# Reading a nanobody's grip on a sigma factor, edit by edit

The starting design is a 126-residue nanobody modelled against a helical surface of a sigma-70 family RNA polymerase sigma factor from Bryobacterales.

Target sequence: MTTDFQSFYQQHSQTVFRTALRVTGNPADAEDVLQTVFMRLLKSDQRDNPRFAAEAYLRRAATNASIDIIRRRNSQNETSLELGRERAGPESTAFLKQRLREALSKIPPQDAELFCLKHLEGLSYEELSEQFGIERGTVASRLHRIRHTLQFEIAK

Starting design: QVQLVESGGGLVQAGGSLRLSCAVSGRTLRIIRAGWFRQAPGKEREFVATIFRRGSATLYADSVKGRFTISRDTAKNMVFLQMNSLKIEDTALYYCAVLVLETDEDDGEPTAEFYWGQGTQVTVSS

Structure prediction before any mutation:
Amino acid sequence: MTTDFQSFYQQHSQTVFRTALRVTGNPADAEDVLQTVFMRLLKSDQRDNPRFAAEAYLRRAATNASIDIIRRRNSQNETSLELGRERAGPESTAFLKQRLREALSKIPPQDAELFCLKHLEGLSYEELSEQFGIERGTVASRLHRIRHTLQFEIAK
Amino acid sequence: QVQLVESGGGLVQAGGSLRLSCAVSGRTLRIIRAGWFRQAPGKEREFVATIFRRGSATLYADSVKGRFTISRDTAKNMVFLQMNSLKIEDTALYYCAVLVLETDEDDGEPTAEFYWGQGTQVTVSS
């Protein structure tokens, strides 16, 4: 049976998991994010709120939870472990994604969130302006600075 | 391909108990979330209970808390719903659903896909 209810749960679970996987790069971490976000959603009255924008809320919640995880992981690996373990697949792509995650863990969480929502989740400047409550021009200037900072961190 | 078969439904008097089972079959299954939903005649499908792979954390709809218990047998890919102190209002078609970790056939990346069973009828009589 295909109903709005069935589609709602399918889409929302997939949205949270895929967002978390994009940010963390780790299926186990994405499961943790899914659990955290979905438990919060089901405990809240947001499901019954007529103004509830489920997709936008879940994408942002998943992004925030994912950033928290990569920051904790990077903080615990501050000594830069002997990471001699080989990474499978296209090395330049996987290597760059790992470098990006490391860089994201080193900038303010609010900046990492803004960057991920724009460049991993594909939100427009308008959507970011609405979600963050800041002017579109401010969104653009912050993202410009954030990209520059991340490029510097990746190049180190 | 993933298939779900629910069983254990039936007719029971109010105050009674039933145990629903959901057998999940498929190749290389990794179930990361399982749940039960129900739909009463003339009503919309509603959430009943869910259980996550990590930590076996559970969540229940307010209407069933304290009466229903979700559980799983990971080795057998089974999901269960123990329903106690049944009420007439619990009469519904009960669906099992699972979120399975898979590999995307287009790019080989991990993805999560949601699968539903056909449902098992629970009827609670006075």

Residues are numbered sequentially along each chain, with no antibody numbering scheme. All structures and binding effects here are inferred by computation rather than observed.

The nanobody's CDR3 loop lies along the target from Gln10 to Leu21. CDR2 covers target Gln35, Met39 and Leu42 and forms salt bridges with target Glu31 and Asp32, while CDR1 reaches target Ser13, Phe17 and Glu31. The framework joins in around target Phe5 and Tyr9. Each variant is made from, and compared with, the best design so far, called the working design.

## The loops around the target's Glu31 and Phe17

Problem: Would a variant with Arg54→Ser and Thr58→Lys be preferred over the starting design for engaging the target?

Solution: No, the starting design is predicted to bind better. Its Arg54 rests against target Glu31 and forms a salt bridge with Asp32, while its Thr58 only grazes target Met39. The variant cannot be placed reliably. Losing a positive charge beside two acids is a plausible cost, but either edit could be responsible.

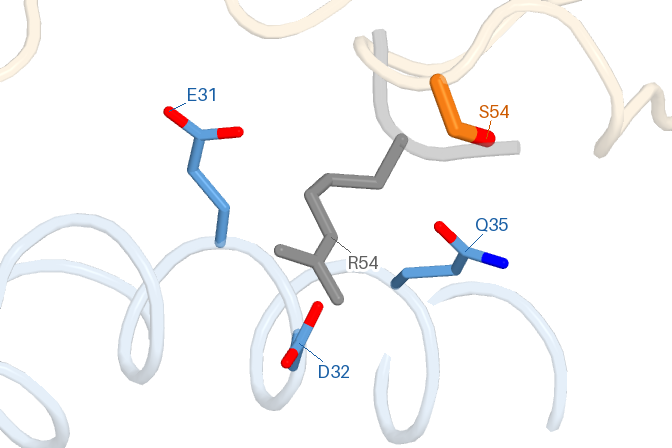
Arg54→Ser laid onto the earlier pose near target Glu31, Asp32 and Gln35, with the old side chain gray, the new one orange and target residues blue. In every panel, a dashed line is a polar contact in that particular model; the text counts only contacts that most of the models share.

Problem: Do Ile32→Tyr and Thr50→Phe disrupt the binder's association with the target?

Solution: Yes, the pair is predicted to disrupt it. Ile32 in CDR1 sits against target Phe17 and Glu31, and Thr50 in CDR2 has no steady partner. Two added aromatic rings may crowd the interface, though no dependable pose emerges to show it.

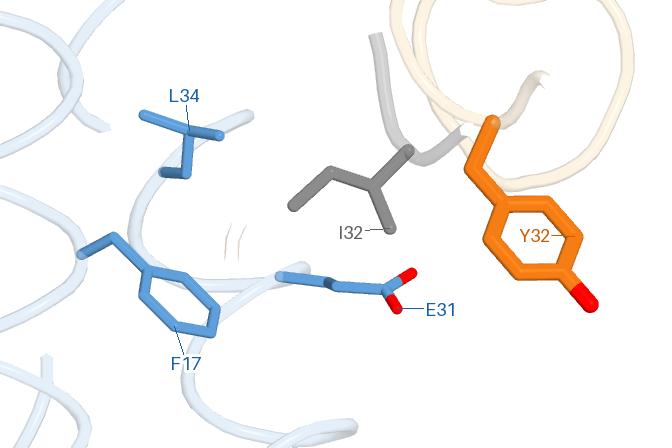
Ile32→Tyr laid onto the earlier pose near target Phe17, Glu31 and Leu34.

Problem: Do Pro110→Tyr and Thr111→Ile make this binder stickier to the target?

Solution: Yes, it is predicted to be stickier. In CDR3, Pro110 touches target Leu21, and the larger tyrosine covers both Leu21 and Pro27. Position 111 gives up a hydrogen bond to target Arg18 and now just brushes Phe17. Elsewhere, binder Phe47 meets target Phe5, and binder Thr50 and Trp116 gain hydrogen bonds to target Tyr9 and Gln10. Wider nonpolar coverage may help, although the edits share the credit. Both enter the working design.

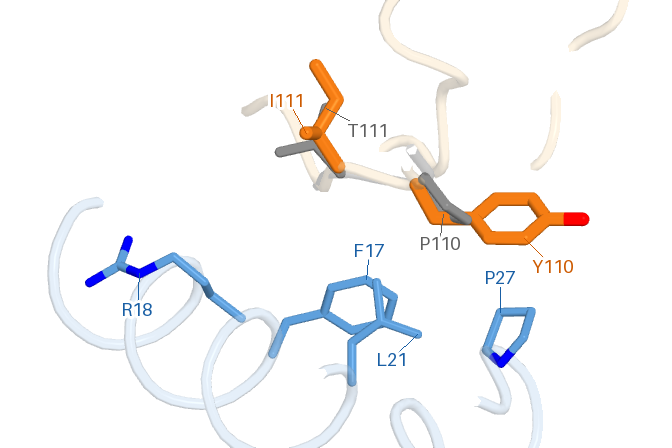
Pro110→Tyr and Thr111→Ile with target Phe17, Arg18, Leu21 and Pro27.

## The margins of CDR2 and CDR1

Problem: Thr58→Ile: good idea or bad idea for binding?

Solution: Bad idea; predicted binding drops sharply. Thr58 scarcely reaches target Met39, yet with isoleucine there is no convincing pose. The contacts do not explain so large a loss.

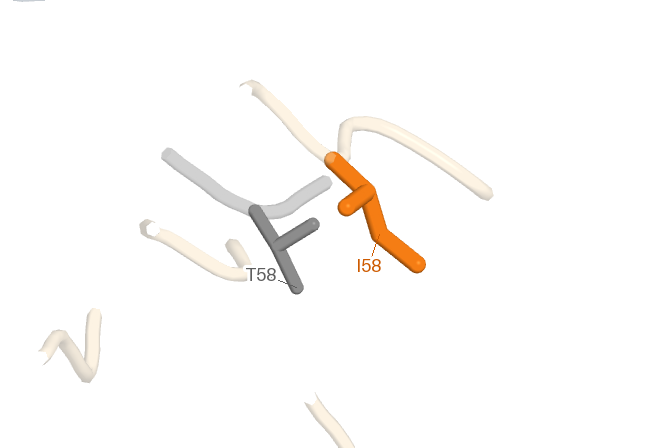
Thr58→Ile, with no target residue close enough to be drawn.

Problem: Would the Ala34→Glu variant be preferred over the working design?

Solution: No, the working design is predicted to bind far better. Ala34 in CDR1 makes only glancing contact with target Tyr9, and the variant finds no reliable fit. Glutamate may force a longer, charged side chain into a space with little room or water.

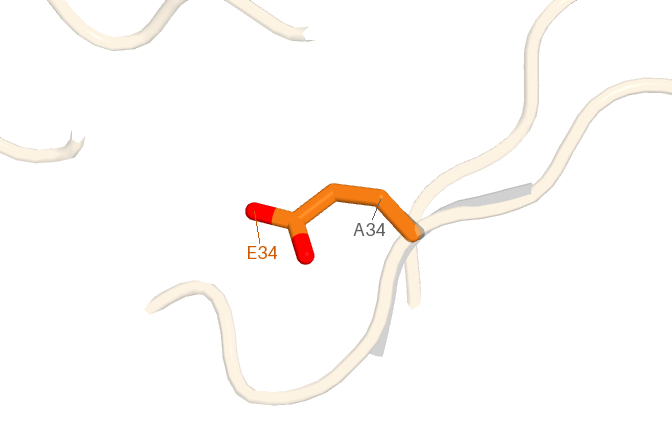
Ala34→Glu laid onto the earlier pose, with no target residue close enough to be drawn.

## CDR3 beside the target's Phe17

Problem: Does Ala112→Gln disrupt association with the target?

Solution: Yes, severely, according to the prediction. Ala112 lies against target Phe17, and its backbone hydrogen-bonds to target Gln14. The glutamine variant has no trustworthy pose. Where the backbone comes this close, a long polar side chain may be hard to accommodate.

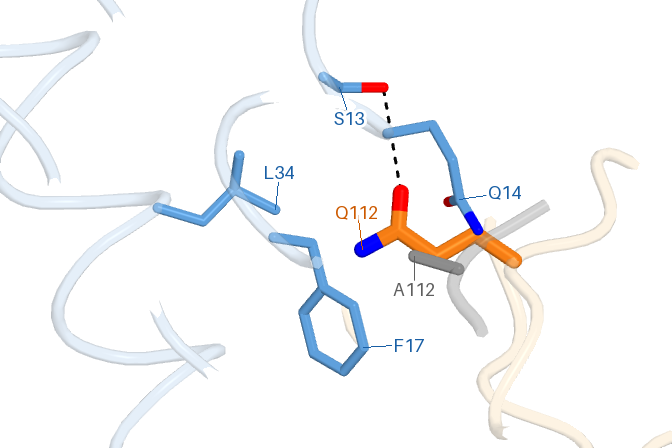
Ala112→Gln with target Ser13, Gln14, Phe17 and Leu34.

Problem: Does Tyr110→Asp make this binder stickier?

Solution: No, it is expected to be much less sticky. Tyr110 covers target Leu21 and Pro27, and with aspartate the complex cannot be modelled with confidence. A short, charged group is probably a poor cover for those nonpolar side chains.

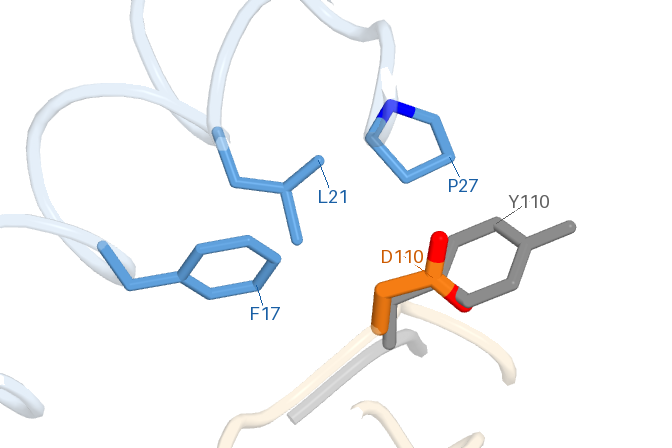
Tyr110→Asp laid onto the earlier pose near target Phe17, Leu21 and Pro27.

## CDR2 around the target's Met39

Problem: Is Phe52→Glu a good idea or a bad one for binding?

Solution: A bad one, as computed affinity falls steeply. The Phe52 ring nestles against target Gln35 and Met39, while the glutamate variant settles into no clear pose. The edit removes a broad nonpolar face and puts a negative charge near target Glu31 and Asp32, and either could hurt.

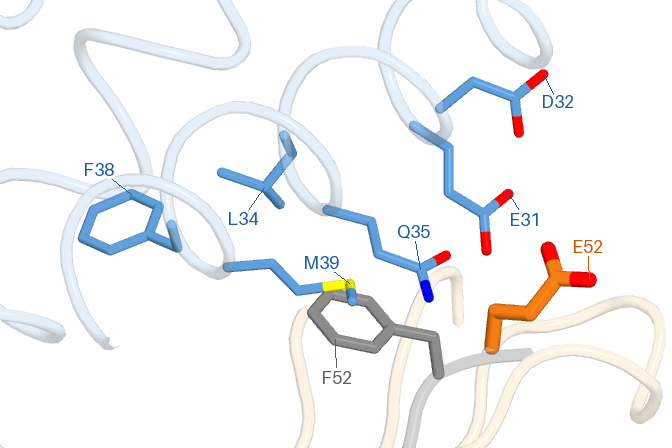
Phe52→Glu with target Glu31, Asp32, Leu34, Gln35, Phe38 and Met39.

Problem: Would the Leu59→Val variant be preferred for engaging the target?

Solution: Yes, it is predicted to bind better. Leucine and valine both touch target Met39, Leu42 and Lys43, so the differences lie elsewhere. Binder Phe52 gains target Phe38, the Arg54 backbone hydrogen-bonds to target Gln35, and binder Leu99 reaches target Ser13. In exchange, binder Ile32 and Arg33 lose target Phe17 and Tyr9, respectively. The shorter side chain may let CDR2 settle closer. Val59 joins the working design.

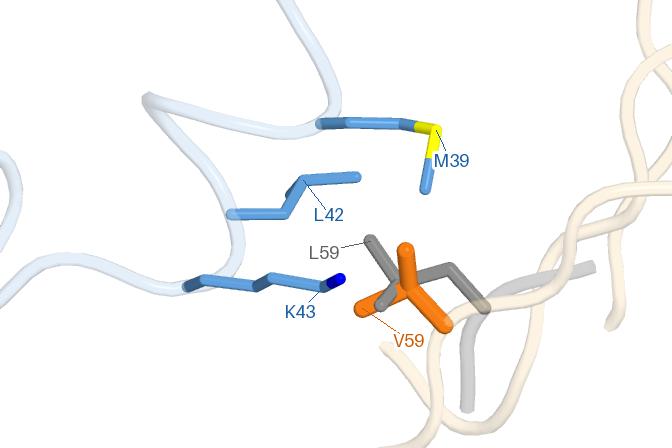
Leu59→Val with target Met39, Leu42 and Lys43.

Problem: Does Phe52→Gln disrupt the binder's association?

Solution: Yes, the modelled association is badly disrupted. Phe52 now contacts target Gln35, Phe38 and Met39, and glutamine leaves the binder without a credible placement. Since this neutral residue fares poorly too, losing the ring seems a better explanation than glutamate's charge alone.

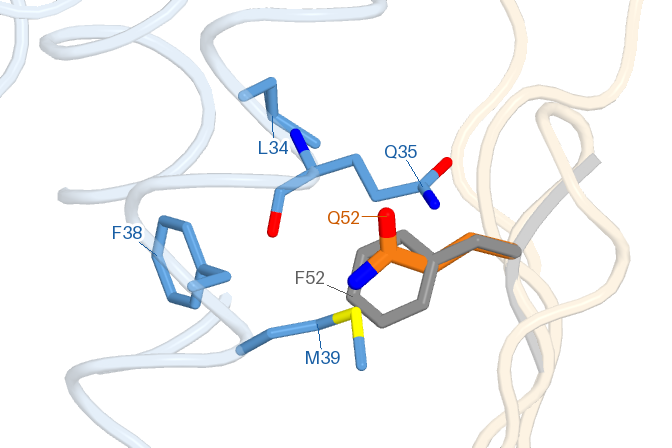
Phe52→Gln laid onto the earlier pose near target Leu34, Gln35, Phe38 and Met39.

## Along the target's Gln14 and Gln35

Problem: Does Ala112→Val make this binder stickier?

Solution: Yes, much stickier by prediction. Valine keeps alanine's contact with target Phe17 and its backbone hydrogen bond to Gln14. It adds packing against target Ser13 and Gln14 and a backbone bond to Gln10. Binder Phe114 and Trp116 also gain contacts, although binder Arg33 and Glu113 lose hydrogen bonds to target Ser13 and Gln14. The site appears to have room for a compact nonpolar branch, but not for glutamine's longer polar arm. The working design takes on Val112.

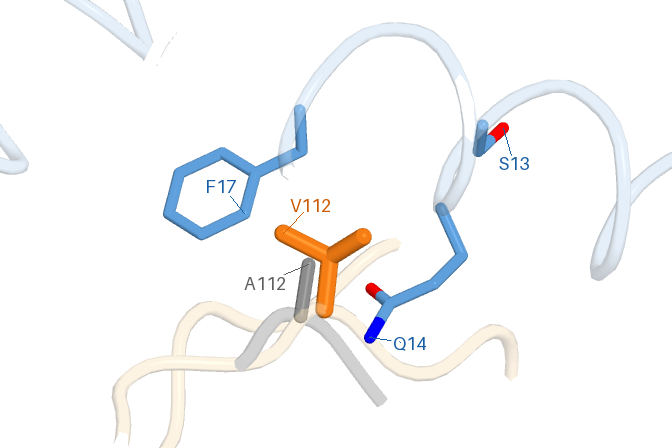
Ala112→Val with target Ser13, Gln14 and Phe17.

Problem: Phe52→Ile with Arg53→Tyr: good idea or bad idea?

Solution: Bad idea; predicted binding falls a long way. The pair removes both the ring against target Gln35, Phe38 and Met39 and binder Arg53's salt bridge to target Glu31. No reliable pose results. With both changed together, we cannot tell whether isoleucine alone could stand in for phenylalanine.

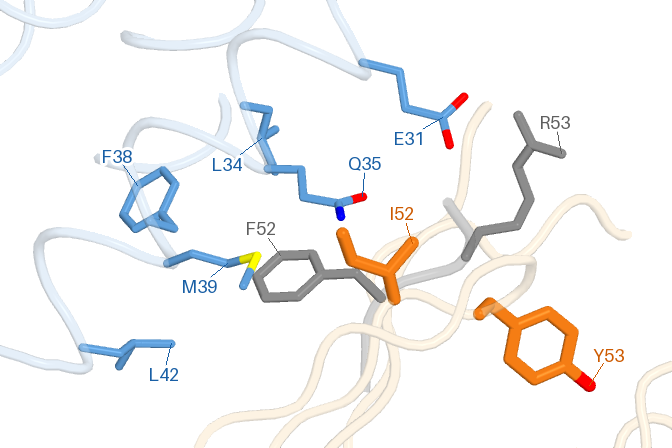
Phe52→Ile and Arg53→Tyr laid onto the earlier pose near target Glu31, Leu34, Gln35, Phe38, Met39 and Leu42.

## Around the target's Tyr9 and Ser13

Problem: Would the Leu99→Asn variant be preferred over the working design?

Solution: No, the prediction favors the working design. Leu99 in CDR3 spans target Ser13 and Leu34. Asparagine instead meets target Tyr9 and hydrogen-bonds to Gln10 as the pose shifts. Framework residues Phe37 and Arg45 both lose target Phe5, and Phe37 also loses Tyr9. The new polar contacts apparently cannot repay the lost packing.

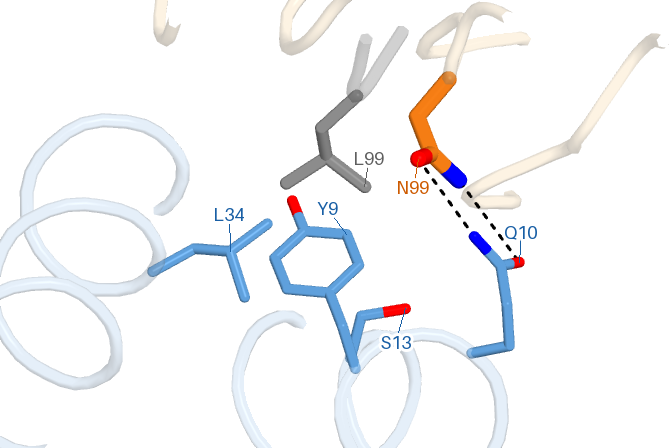
Leu99→Asn with target Tyr9, Gln10, Ser13 and Leu34.

Problem: Does Arg33→Met disrupt association?

Solution: Yes, association is predicted to weaken. Arg33 in CDR1 only skims target Phe38 and Leu42, whereas methionine lies against target Tyr9 and Phe38. That looks like a good chemical match, so the contacts leave this result unexplained.

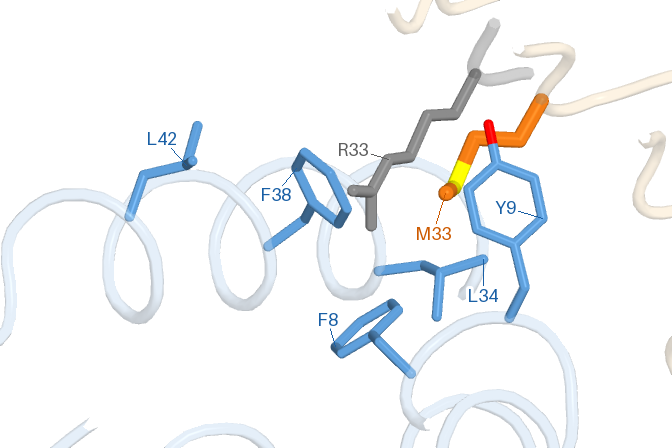
Arg33→Met with target Phe8, Tyr9, Leu34, Phe38 and Leu42.

Problem: Do Arg54→Tyr and Phe114→Met make the binder stickier?

Solution: No, the modelled binder is far less sticky. Arg54 runs along target Glu31, Asp32 and Gln35, with a salt bridge to Asp32 and a backbone bond to Gln35. Phe114 in CDR3 rests on target Tyr9 and Ser13, its backbone bonded to Gln10. The variant's placement is too uncertain to read, and the loss could come from the missing charge, the missing ring or both.

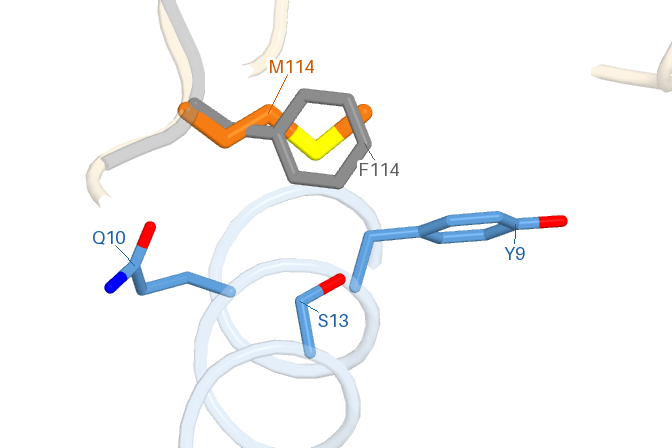
Phe114→Met laid onto the earlier pose near target Tyr9, Gln10 and Ser13.

Problem: How about Phe114→Asp: good or bad for binding?

Solution: Bad, with a large drop in computed affinity. Phenylalanine's packing against target Tyr9 and Ser13 and its backbone bond to Gln10 give way to faint contacts with target Gln10, Gln11 and Gln14. The pose moves, and binder Phe37 and Arg45 again slip off target Phe5. This single edit suggests that the ring helps hold the neighboring framework in place.

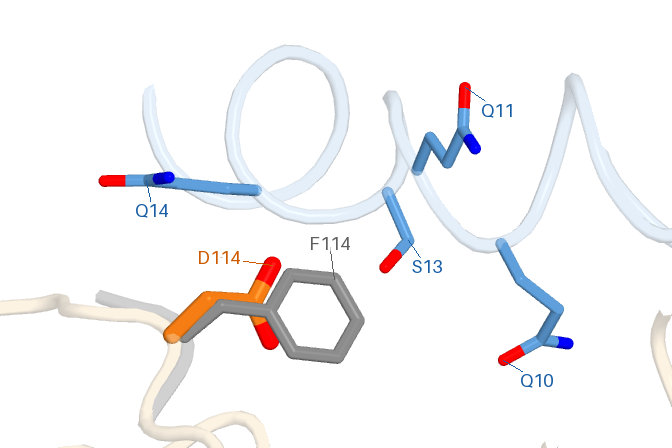
Phe114→Asp with target Gln10, Gln11, Ser13 and Gln14, the old binder laid onto the new pose.

## The target's Phe17, Leu21 and Pro27 patch

Problem: Would the Leu101→Phe variant be preferred for engaging the target?

Solution: No, the working design is expected to bind better. Leu101 in CDR3 touches target Phe17, and phenylalanine extends that to Leu21 and Pro27. But the binder shifts, so its Arg45, Phe47 and Phe52 lose target Phe5, Leu42 and Met39, respectively. The bigger ring seems to gain local contact at the expense of the overall fit.

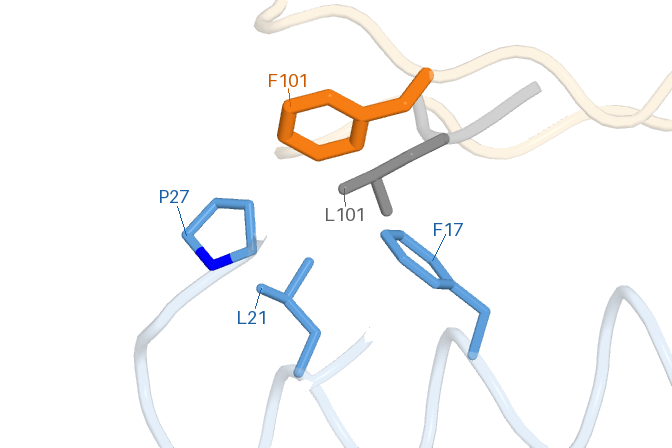
Leu101→Phe with target Phe17, Leu21 and Pro27, the old binder laid onto the new pose.

Problem: With Val59 and Val112 in place, does Tyr110→Asp disrupt association?

Solution: Yes, the predicted disruption is again large. Tyrosine here lies against target Phe17 and Pro27, while aspartate keeps only Pro27. Binder Val112 also loses its backbone bond to target Gln10, and binder Arg45 and Phe47 lose target Phe5 and Leu42. In both backgrounds, this nonpolar patch seems poorly served by a small acid.

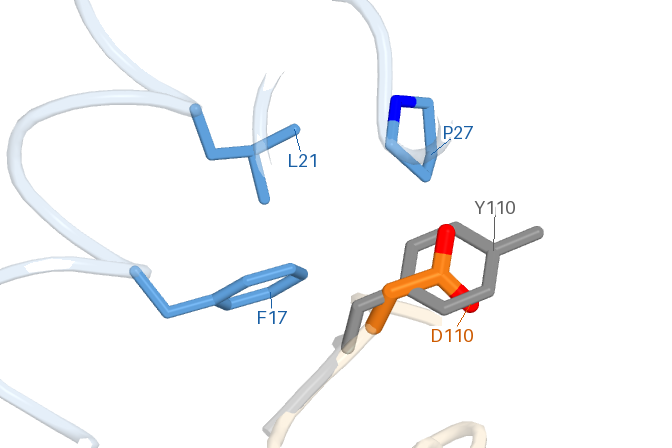
Tyr110→Asp with target Phe17, Leu21 and Pro27.

## What this target wants

The best design overall carries Leu59→Val, Pro110→Tyr, Thr111→Ile and Ala112→Val. It is predicted to bind far better than the starting design, with a confidently modelled interface.

Final design: QVQLVESGGGLVQAGGSLRLSCAVSGRTLRIIRAGWFRQAPGKEREFVATIFRRGSATVYADSVKGRFTISRDTAKNMVFLQMNSLKIEDTALYYCAVLVLETDEDDGEYIVEFYWGQGTQVTVSS

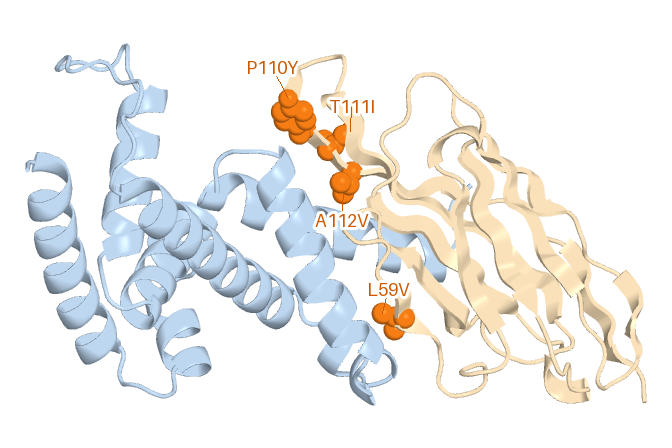
The whole final complex, with the target pale blue, the binder pale orange and the side chains that differ from the start as orange spheres.

The predictions favor nonpolar side chains of the right size. In CDR3, that means compact Val112 against target Ser13, Gln14 and Phe17, aromatic Tyr110 and Phe114 on either side, and leucines at 99 and 101. The backbones of binder residues 112 and 114 supply hydrogen bonds to the target helix. In CDR2, they favor the Phe52 ring against target Gln35, Phe38 and Met39, and valine over leucine at 59.

Two further features accompany the best model, though no single edit tests them. Binder Arg30, Arg53 and Arg54 pair with target Glu31 and Asp32, while binder Glu109 pairs with target Arg18. Framework residues Phe37, Arg45 and Trp116 gather around target Phe5, with Phe47 on target Leu42.

The predictions argue against acids at binder positions 34, 52, 110 and 114, polar amides at 52, 99 and 112, and extra bulk at 101. They also favor leaving Arg33 and Thr58 alone, a reminder that a residue with little visible contact is not necessarily free to change.